Student: The target is a DUF2007 domain-containing protein from a Gemmatimonadota bacterium, possibly just one domain of it.

Target sequence: MIEGWTEVYAPGDEVEAQLLEGALRAEGIDAQVYSQQDHVYLVHVGELGRIRLLVPNDKVERALQIVREYLETGRTMAPTCPSCGQPYEPGDPVCPACGASLTQ

Starting 92-residue minibinder: GVSRREARIVNQLFLALDRFDSPEMREIIVKNAIKHGAELVVRSFGNQALAAKSKKIRRKVIAFFEDLREKLPKSDKELRKFIDFNIRRLRQ

Co-folded model of the target and the binder:
Amino acid sequence: MIEGWTEVYAPGDEVEAQLLEGALRAEGIDAQVYSQQDHVYLVHVGELGRIRLLVPNDKVERALQIVREYLETGRTMAPTCPSCGQPYEPGDPVCPACGASLTQ
Amino acid sequence: GVSRREARIVNQLFLALDRFDSPEMREIIVKNAIKHGAELVVRSFGNQALAAKSKKIRRKVIAFFEDLREKLPKSDKELRKFIDFNIRRLRQ
Repeated sequence: MIEGWTEVYAPGDEVEAQLLEGALRAEGIDAQVYSQQDHVYLVHVGELGRIRLLVPNDKVERALQIVREYLETGRTMAPTCPSCGQPYEPGDPVCPACGASLTQ
Repeated sequence: GVSRREARIVNQLFLALDRFDSPEMREIIVKNAIKHGAELVVRSFGNQALAAKSKKIRRKVIAFFEDLREKLPKSDKELRKFIDFNIRRLRQ
């Protein structure tokens, strides 16, 4: 626990962490990403490597709203074609943009 | 094909550009596009911007492509040409 700061989310990877940090900072929230990945020994031991997104205690409620908006938008976005990156409708047999097969 | 991780990253970057754009966010998006697959990002963003039928989204994507092109090594000649093609496509 870091005094004056609260963990509001645990990103699944560094890309998600960076994007959420950017979204929070765009709203004037001084977000910090804390990770054991900078400590080489701990990165190679079991439960370490967890990424934590911290915000100042007085910004927790707003930060939680932003994190929830980000996650909800990502959850409701159309799936992305693995061949071209274009969104498609679930159930489409081929990508409407590039024609790649979407069957799994 | 594109891996599931690559596809997820591209989707995250587009969401960030579309919904959370800022000077700091733009730099994060460019850096991650270069690190994780710039050609895929250019293809996807170009196609999505065309499909959106929104001048605002097209302007954002063009600006992103210009920033990305500036950050790419000059030795990436084919990718730079692909970016230029997509910029022209979006300006029409």

Where does the binder sit?

Tutor: Its first two helices lie against the target's helical residues around V15, L19, Y70 and T73, and it also reaches the loop carrying M77 and T80. The structures and effects are all computed from an interface prediction, with nothing measured in a lab.

Student: The first step is Q12K, in binder helix 1, where Q12 only grazes target V15, E16, L19 and Y70. Does the variant still hold onto the target as well as before?

Tutor: Yes, and it is predicted to hold even better, so it becomes the parent sequence. K12 forms a salt bridge with target D13, while binder R8 loses its own. A positive charge here probably suits the acidic patch.

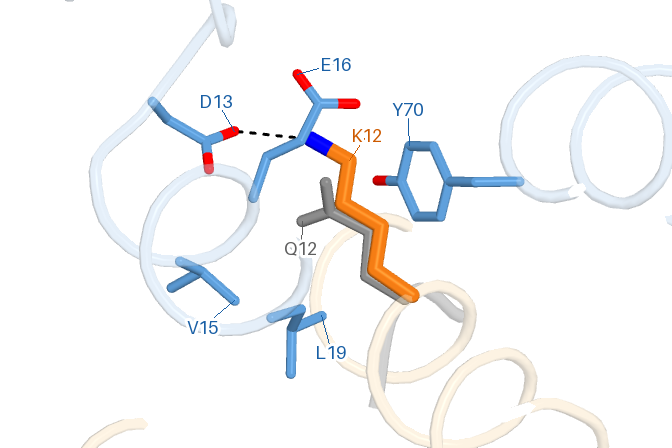
Q12K beside target D13, V15, E16, L19 and Y70, with the old side chain gray, the new one orange and target residues blue. The close-ups each come from a single predicted structure, whose polar contacts are dashed; only those that persist from model to model count as bonds in the text.

Student: In the same helix, I9 packs against target V15, while R19 pairs with E69 and touches T73. If I introduce I9L/R19Q, does binding go down?

Tutor: Yes, predicted binding drops sharply. L9 still meets V15 and Q19 still meets T73, but the salt bridge goes and the binder shifts, losing N11's hydrogen bond to target T80. Either mutation could be responsible.

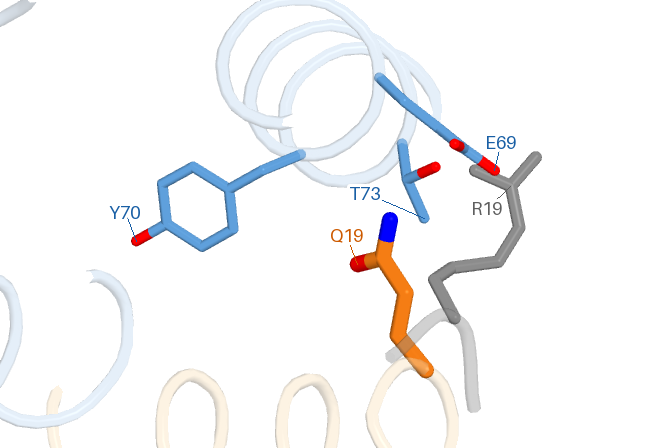
R19Q with target E69, Y70 and T73.

Student: Binder L13, also in helix 1, rests on target L19. Is L13A an upgrade over the parent sequence?

Tutor: No, it's a large predicted downgrade. A13 still touches L19, and binder K12 switches from target D13 to E16. Alanine probably leaves too little bulk to fill this hydrophobic spot.

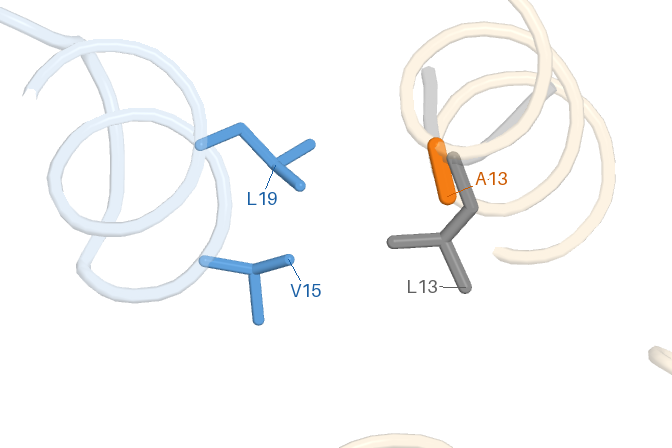
L13A with target V15 and L19.

Student: F14 in helix 1 leans on target M77, and S22, in the following loop, just brushes target A26. F14L/S22Y: keep or toss?

Tutor: Toss; modelled binding worsens. L14 retains M77 and Y22 packs against A26, but binder R19 loses target T73 and F20 loses E69. The larger loop residue may unsettle that end of the helix, though the mutations aren't separated.

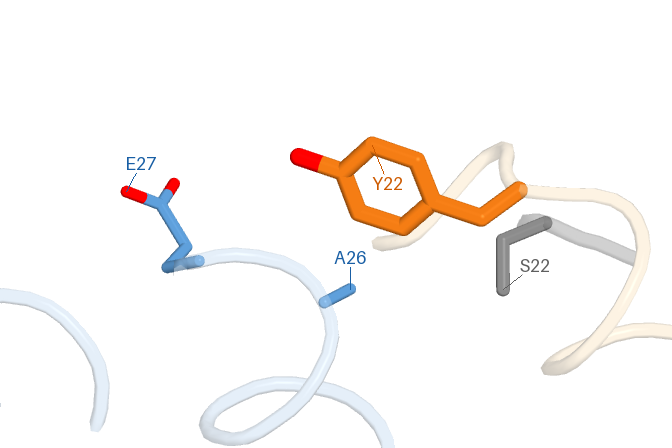
S22Y with target A26 and E27.

Student: N32, in binder helix 2, touches target V15 and hydrogen-bonds to Q18. Does N32L retain, exceed or fall short of the parent's binding?

Tutor: It falls short in the prediction. L32 packs against target Q18 and L19, but its side chain cannot hydrogen-bond, and binder I28 also loses Q18. Hydrophobic contact seems a poor substitute for a well-placed amide.

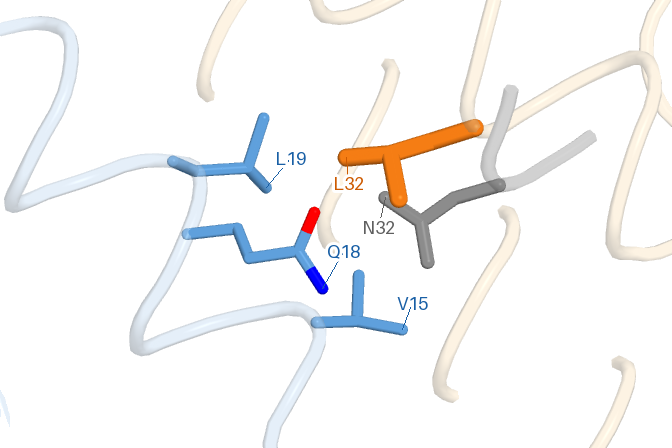
N32L with target V15, Q18 and L19.

Student: Back in helix 1, N11 touches target M77 and hydrogen-bonds to T80, while F20 lies against A23, E69 and Y70. Does N11Q/F20W disrupt the association?

Tutor: Yes, the predicted association weakens. Q11 touches T80 without the hydrogen bond, and W20 has no lasting contact with the target. Tryptophan may be too large for phenylalanine's place, but this pair alone can't establish that.

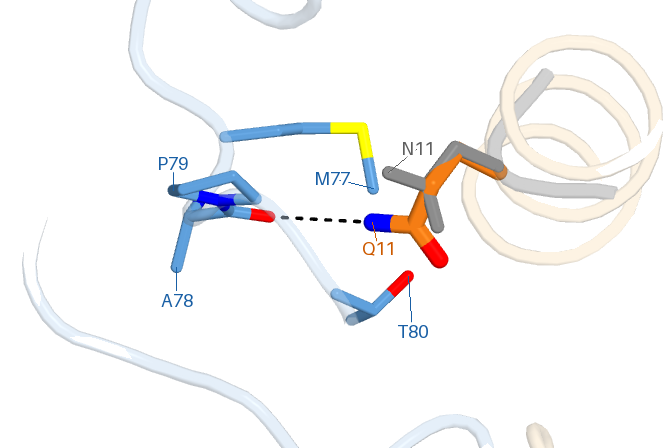
N11Q with target M77, A78, P79 and T80.

Student: Binder S22 skims target A26, and R43 in helix 3 rests on target C84. Does S22G/R43Q hold on as well as the parent?

Tutor: No, it is expected to hold on less well. Q43 adds a hydrogen bond to C84's backbone, but G22 makes no stable contact, and binder F14, R19 and F20 each lose some packing. Glycine might loosen the loop, though either mutation could matter.

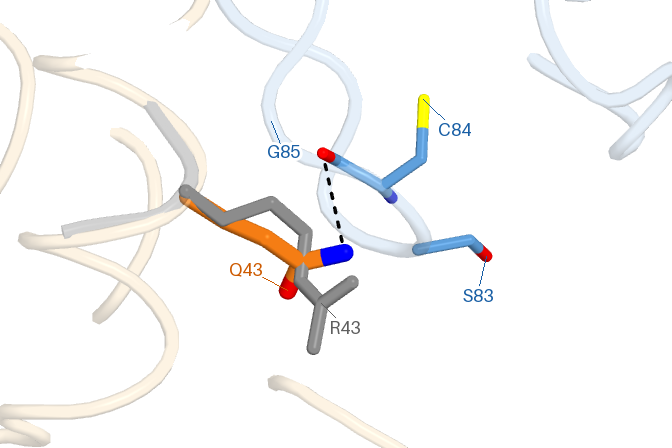
R43Q with target S83, C84 and G85.

Student: Binder I9 sits against target V15, and N47 in helix 3 hydrogen-bonds to the backbone of target C84. With I9Y/N47L, does binding go down?

Tutor: Yes, it falls steeply in the prediction, and the binder has no reliable placement. Tyrosine could crowd V15, and leucine gives up a hydrogen-bonding side chain, but there are no trustworthy contacts to check either idea against.

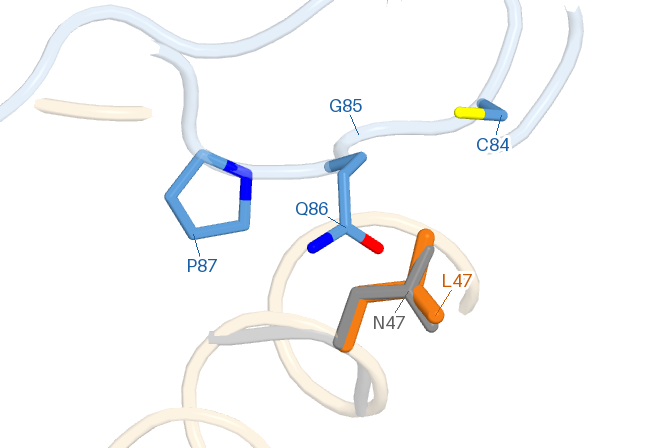
N47L laid onto the earlier design's pose, with target C84, G85, Q86 and P87.

Student: Binder N32 contacts target V15 and Q18, whereas F85 in helix 5 has no regular partner on the target. Is N32L/F85E an upgrade?

Tutor: No, it's a predicted downgrade. L32 touches V15, Q18 and L19 without the hydrogen bond, and E85 stays out of the interface. N32L also loses ground alone, so the distant charge evidently offers no rescue.

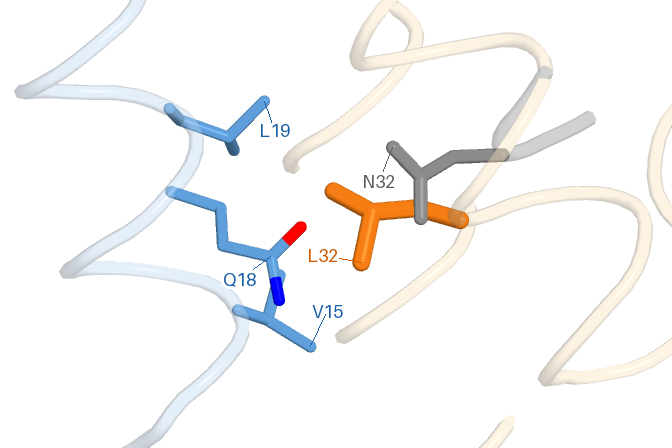
N32L with target V15, Q18 and L19.

Student: In helix 1, L15 packs against target Y70, T73 and M77, and F20 against A23, E69 and Y70. Keep or toss L15H/F20R?

Tutor: Toss; predicted binding is far worse, and no dependable arrangement of the complex emerges. Replacing both hydrophobic side chains with polar ones plausibly spoils the packing around Y70, though their shares are unknown.

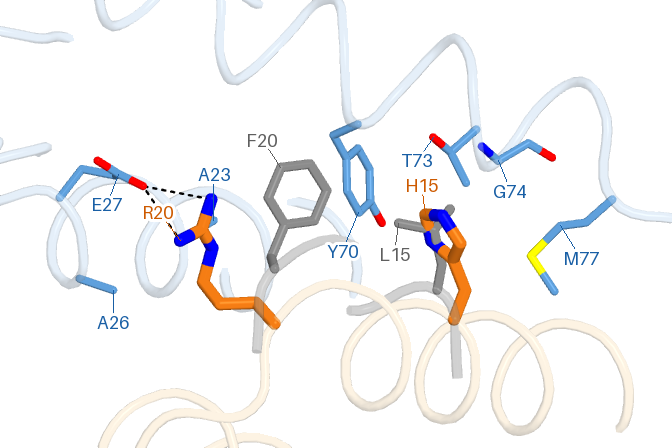
F20R and L15H with target A23, A26, E27, Y70, T73, G74 and M77.

Student: Binder N11 has its contact with target M77 and its hydrogen bond to T80. Does N11I retain, exceed or fall short of the parent's binding?

Tutor: It falls far short, by prediction. I11 touches target P79 instead, and binder R19 and F20 lose some packing. A branched, nonpolar side chain probably suits this loop, with its polar backbone and threonine, less well than an amide.

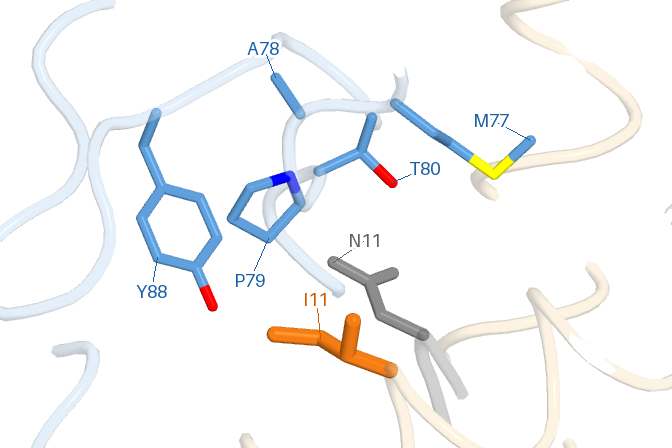
N11I with target M77, A78, P79, T80 and Y88.

Student: Binder K12 has the salt bridge to target D13. Does K12M disrupt the association?

Tutor: Yes, the modelled association is badly disrupted. M12 packs against target E16, L19 and Y70, and its backbone hydrogen-bonds to Y70, but the salt bridge is gone and binder A16 loses L19. Since lysine beats both glutamine and similarly shaped methionine, charge is the likely advantage.

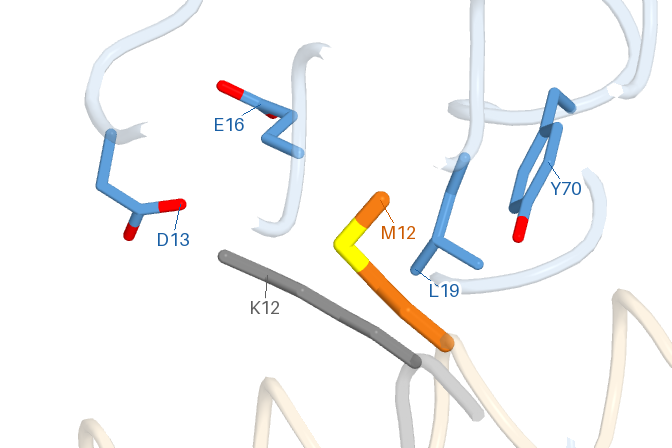
K12M with target D13, E16, L19 and Y70.

Student: Binder L15 touches target Y70, T73 and M77, and R19 touches T73 and pairs with E69. Does L15T/R19A still hold on as well?

Tutor: Yes, and even better in the prediction, making it the new parent. T15 packs against Y70, T73 and G74, A19 keeps T73, and binder D18 now reaches T73 too. Smaller side chains may let the helices nestle together. The E69 salt bridge appears dispensable, so its loss alone probably doesn't explain I9L/R19Q.

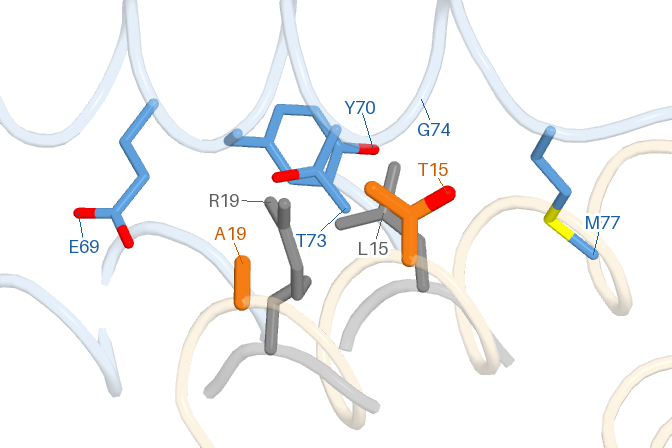
L15T and R19A with target E69, Y70, T73, G74 and M77.

Student: In this parent, binder L13 touches target V15 and L19. If I introduce L13M, does binding go down?

Tutor: No, predicted binding holds about steady, and the parent stays. M13 keeps V15 but loses L19. Methionine seemingly supplies the hydrophobic bulk that alanine lacks.

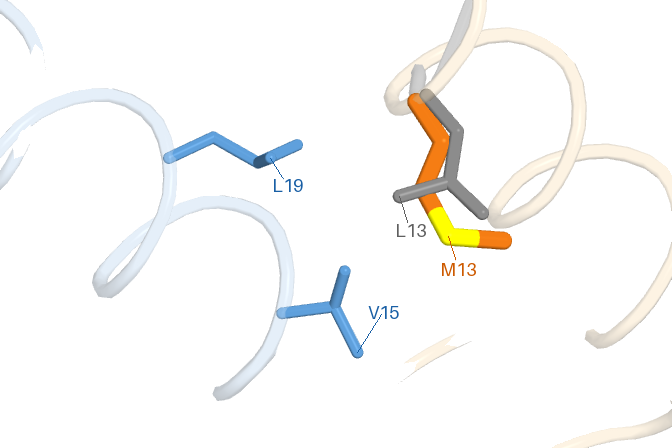
L13M with target V15 and L19.

Student: Binder A19 touches target T73, while R43 lies against C84 and G85 and hydrogen-bonds to C84's backbone. Is A19Y/R43I an upgrade?

Tutor: No, it's a severe predicted downgrade. Y19 hydrogen-bonds to E69 and packs against E69, Y70 and T73, but I43 keeps only G85, and binder Q48 loses target M77 and P87. The ring may prop the helices apart, or isoleucine may suit the loop poorly.

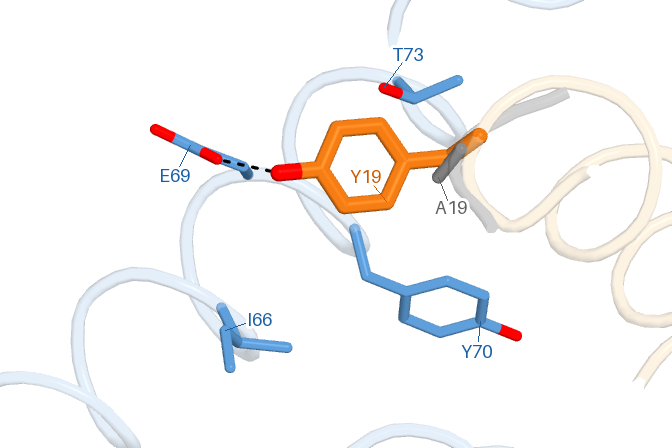
A19Y with target I66, E69, Y70 and T73.

Student: Binder N11 now touches target M77 and P79, and hydrogen-bonds to T80 and the backbone of A78 and T80. L13 meets target V15 and L19. Keep or toss N11Q/L13M?

Tutor: Keep; predicted binding improves, and this becomes the parent. Q11 only brushes M77 and T80, and M13 touches V15. Elsewhere, binder I29 gains target L19 and N47 regains its hydrogen bond to C84's backbone. L13M alone is neutral, which points to N11Q or the combination, though Q11's own contacts don't explain the gain.

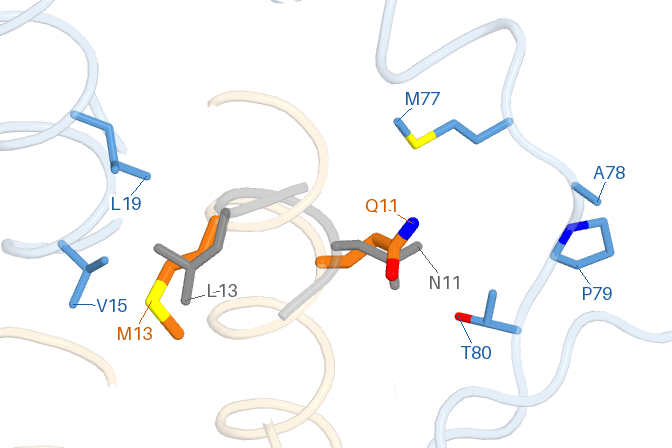
N11Q and L13M with target V15, L19, M77, A78, P79 and T80.

Student: Binder T15 packs against target Y70, T73 and G74, and H36 in helix 2 against V15. Does T15D/H36R retain, exceed or fall short of the parent's binding?

Tutor: It is predicted to fall far short. R36 still touches V15, but D15 loses Y70, and binder F20 loses target E69. Burying a negative charge against this helix is probably costly, although H36R may contribute.

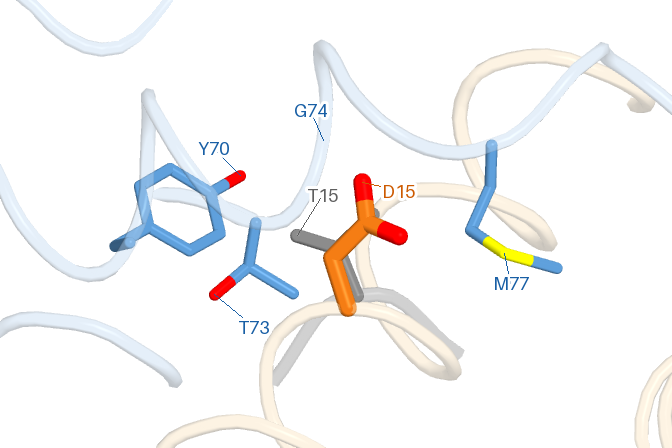
T15D with target Y70, T73, G74 and M77.

Student: Binder T15 has those same partners, and N32 touches target V15 and hydrogen-bonds to Q18. Does T15L/N32Q disrupt the association?

Tutor: Yes, the computed association weakens. L15 adds target M77 and Q32 preserves asparagine's contacts, but binder I28 loses target Q18, I29 loses L19 and F20 loses E69. One or both larger side chains may push their neighbours off the surface.

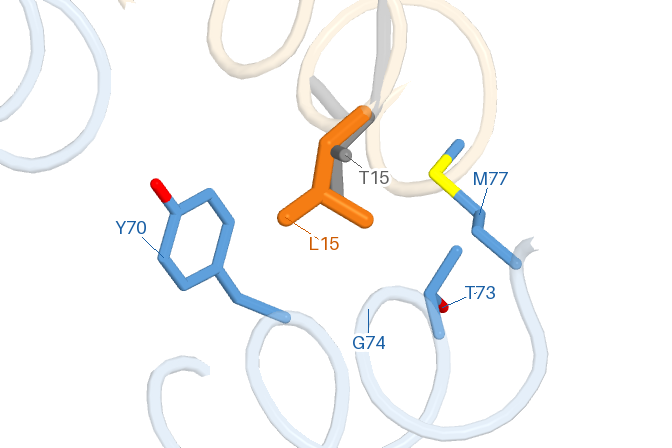
T15L with target Y70, T73, G74 and M77.

Student: Which design comes out best overall?

Tutor: The one carrying N11Q/Q12K/L13M/L15T/R19A. Its predicted binding is far better than the starting design's, and the interface is modelled with confidence.

Final sequence: GVSRREARIVQKMFTALDAFDSPEMREIIVKNAIKHGAELVVRSFGNQALAAKSKKIRRKVIAFFEDLREKLPKSDKELRKFIDFNIRRLRQ

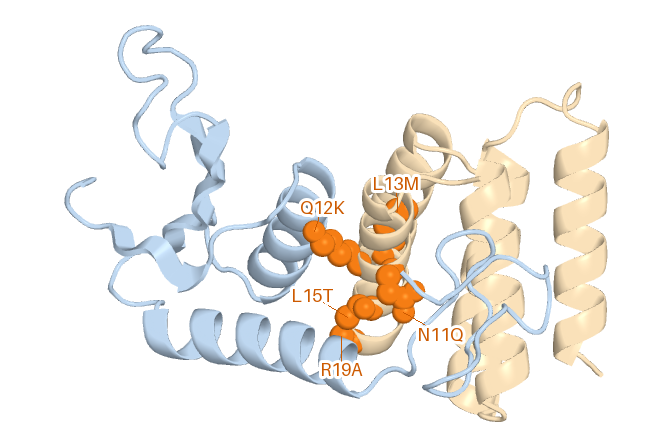
The whole final complex, with the target pale blue, the binder pale orange and side chains that differ from the start as orange spheres.

Student: So what does this target want from a binder?

Tutor: The predictions favor a positive charge at binder position 12, facing target D13 and E16, and a sizeable hydrophobic residue at 13, leucine or methionine, near target V15. They favor small, uncharged residues at 15 and 19 against the helix bearing target Y70 and T73, though that evidence comes from paired mutations. Binder F20 covers target A23, I66, E69 and Y70, and neither variant replacing it fares well.

Position 32 does best as asparagine, hydrogen-bonded to target Q18, while binder M25, I28 and I29 cover target L19. Position 11 suits an amide, with glutamine in the best design, and binder R43 and N47 meet the target's loop at C84.

The predictions argue against methionine at 12, alanine at 13, isoleucine at 11 and leucine at 32, and more tentatively against aspartate or histidine at 15 and tyrosine at 9 or 19. Extra contacts from a single side chain often come with losses nearby, so the fit of the whole interface appears to matter most.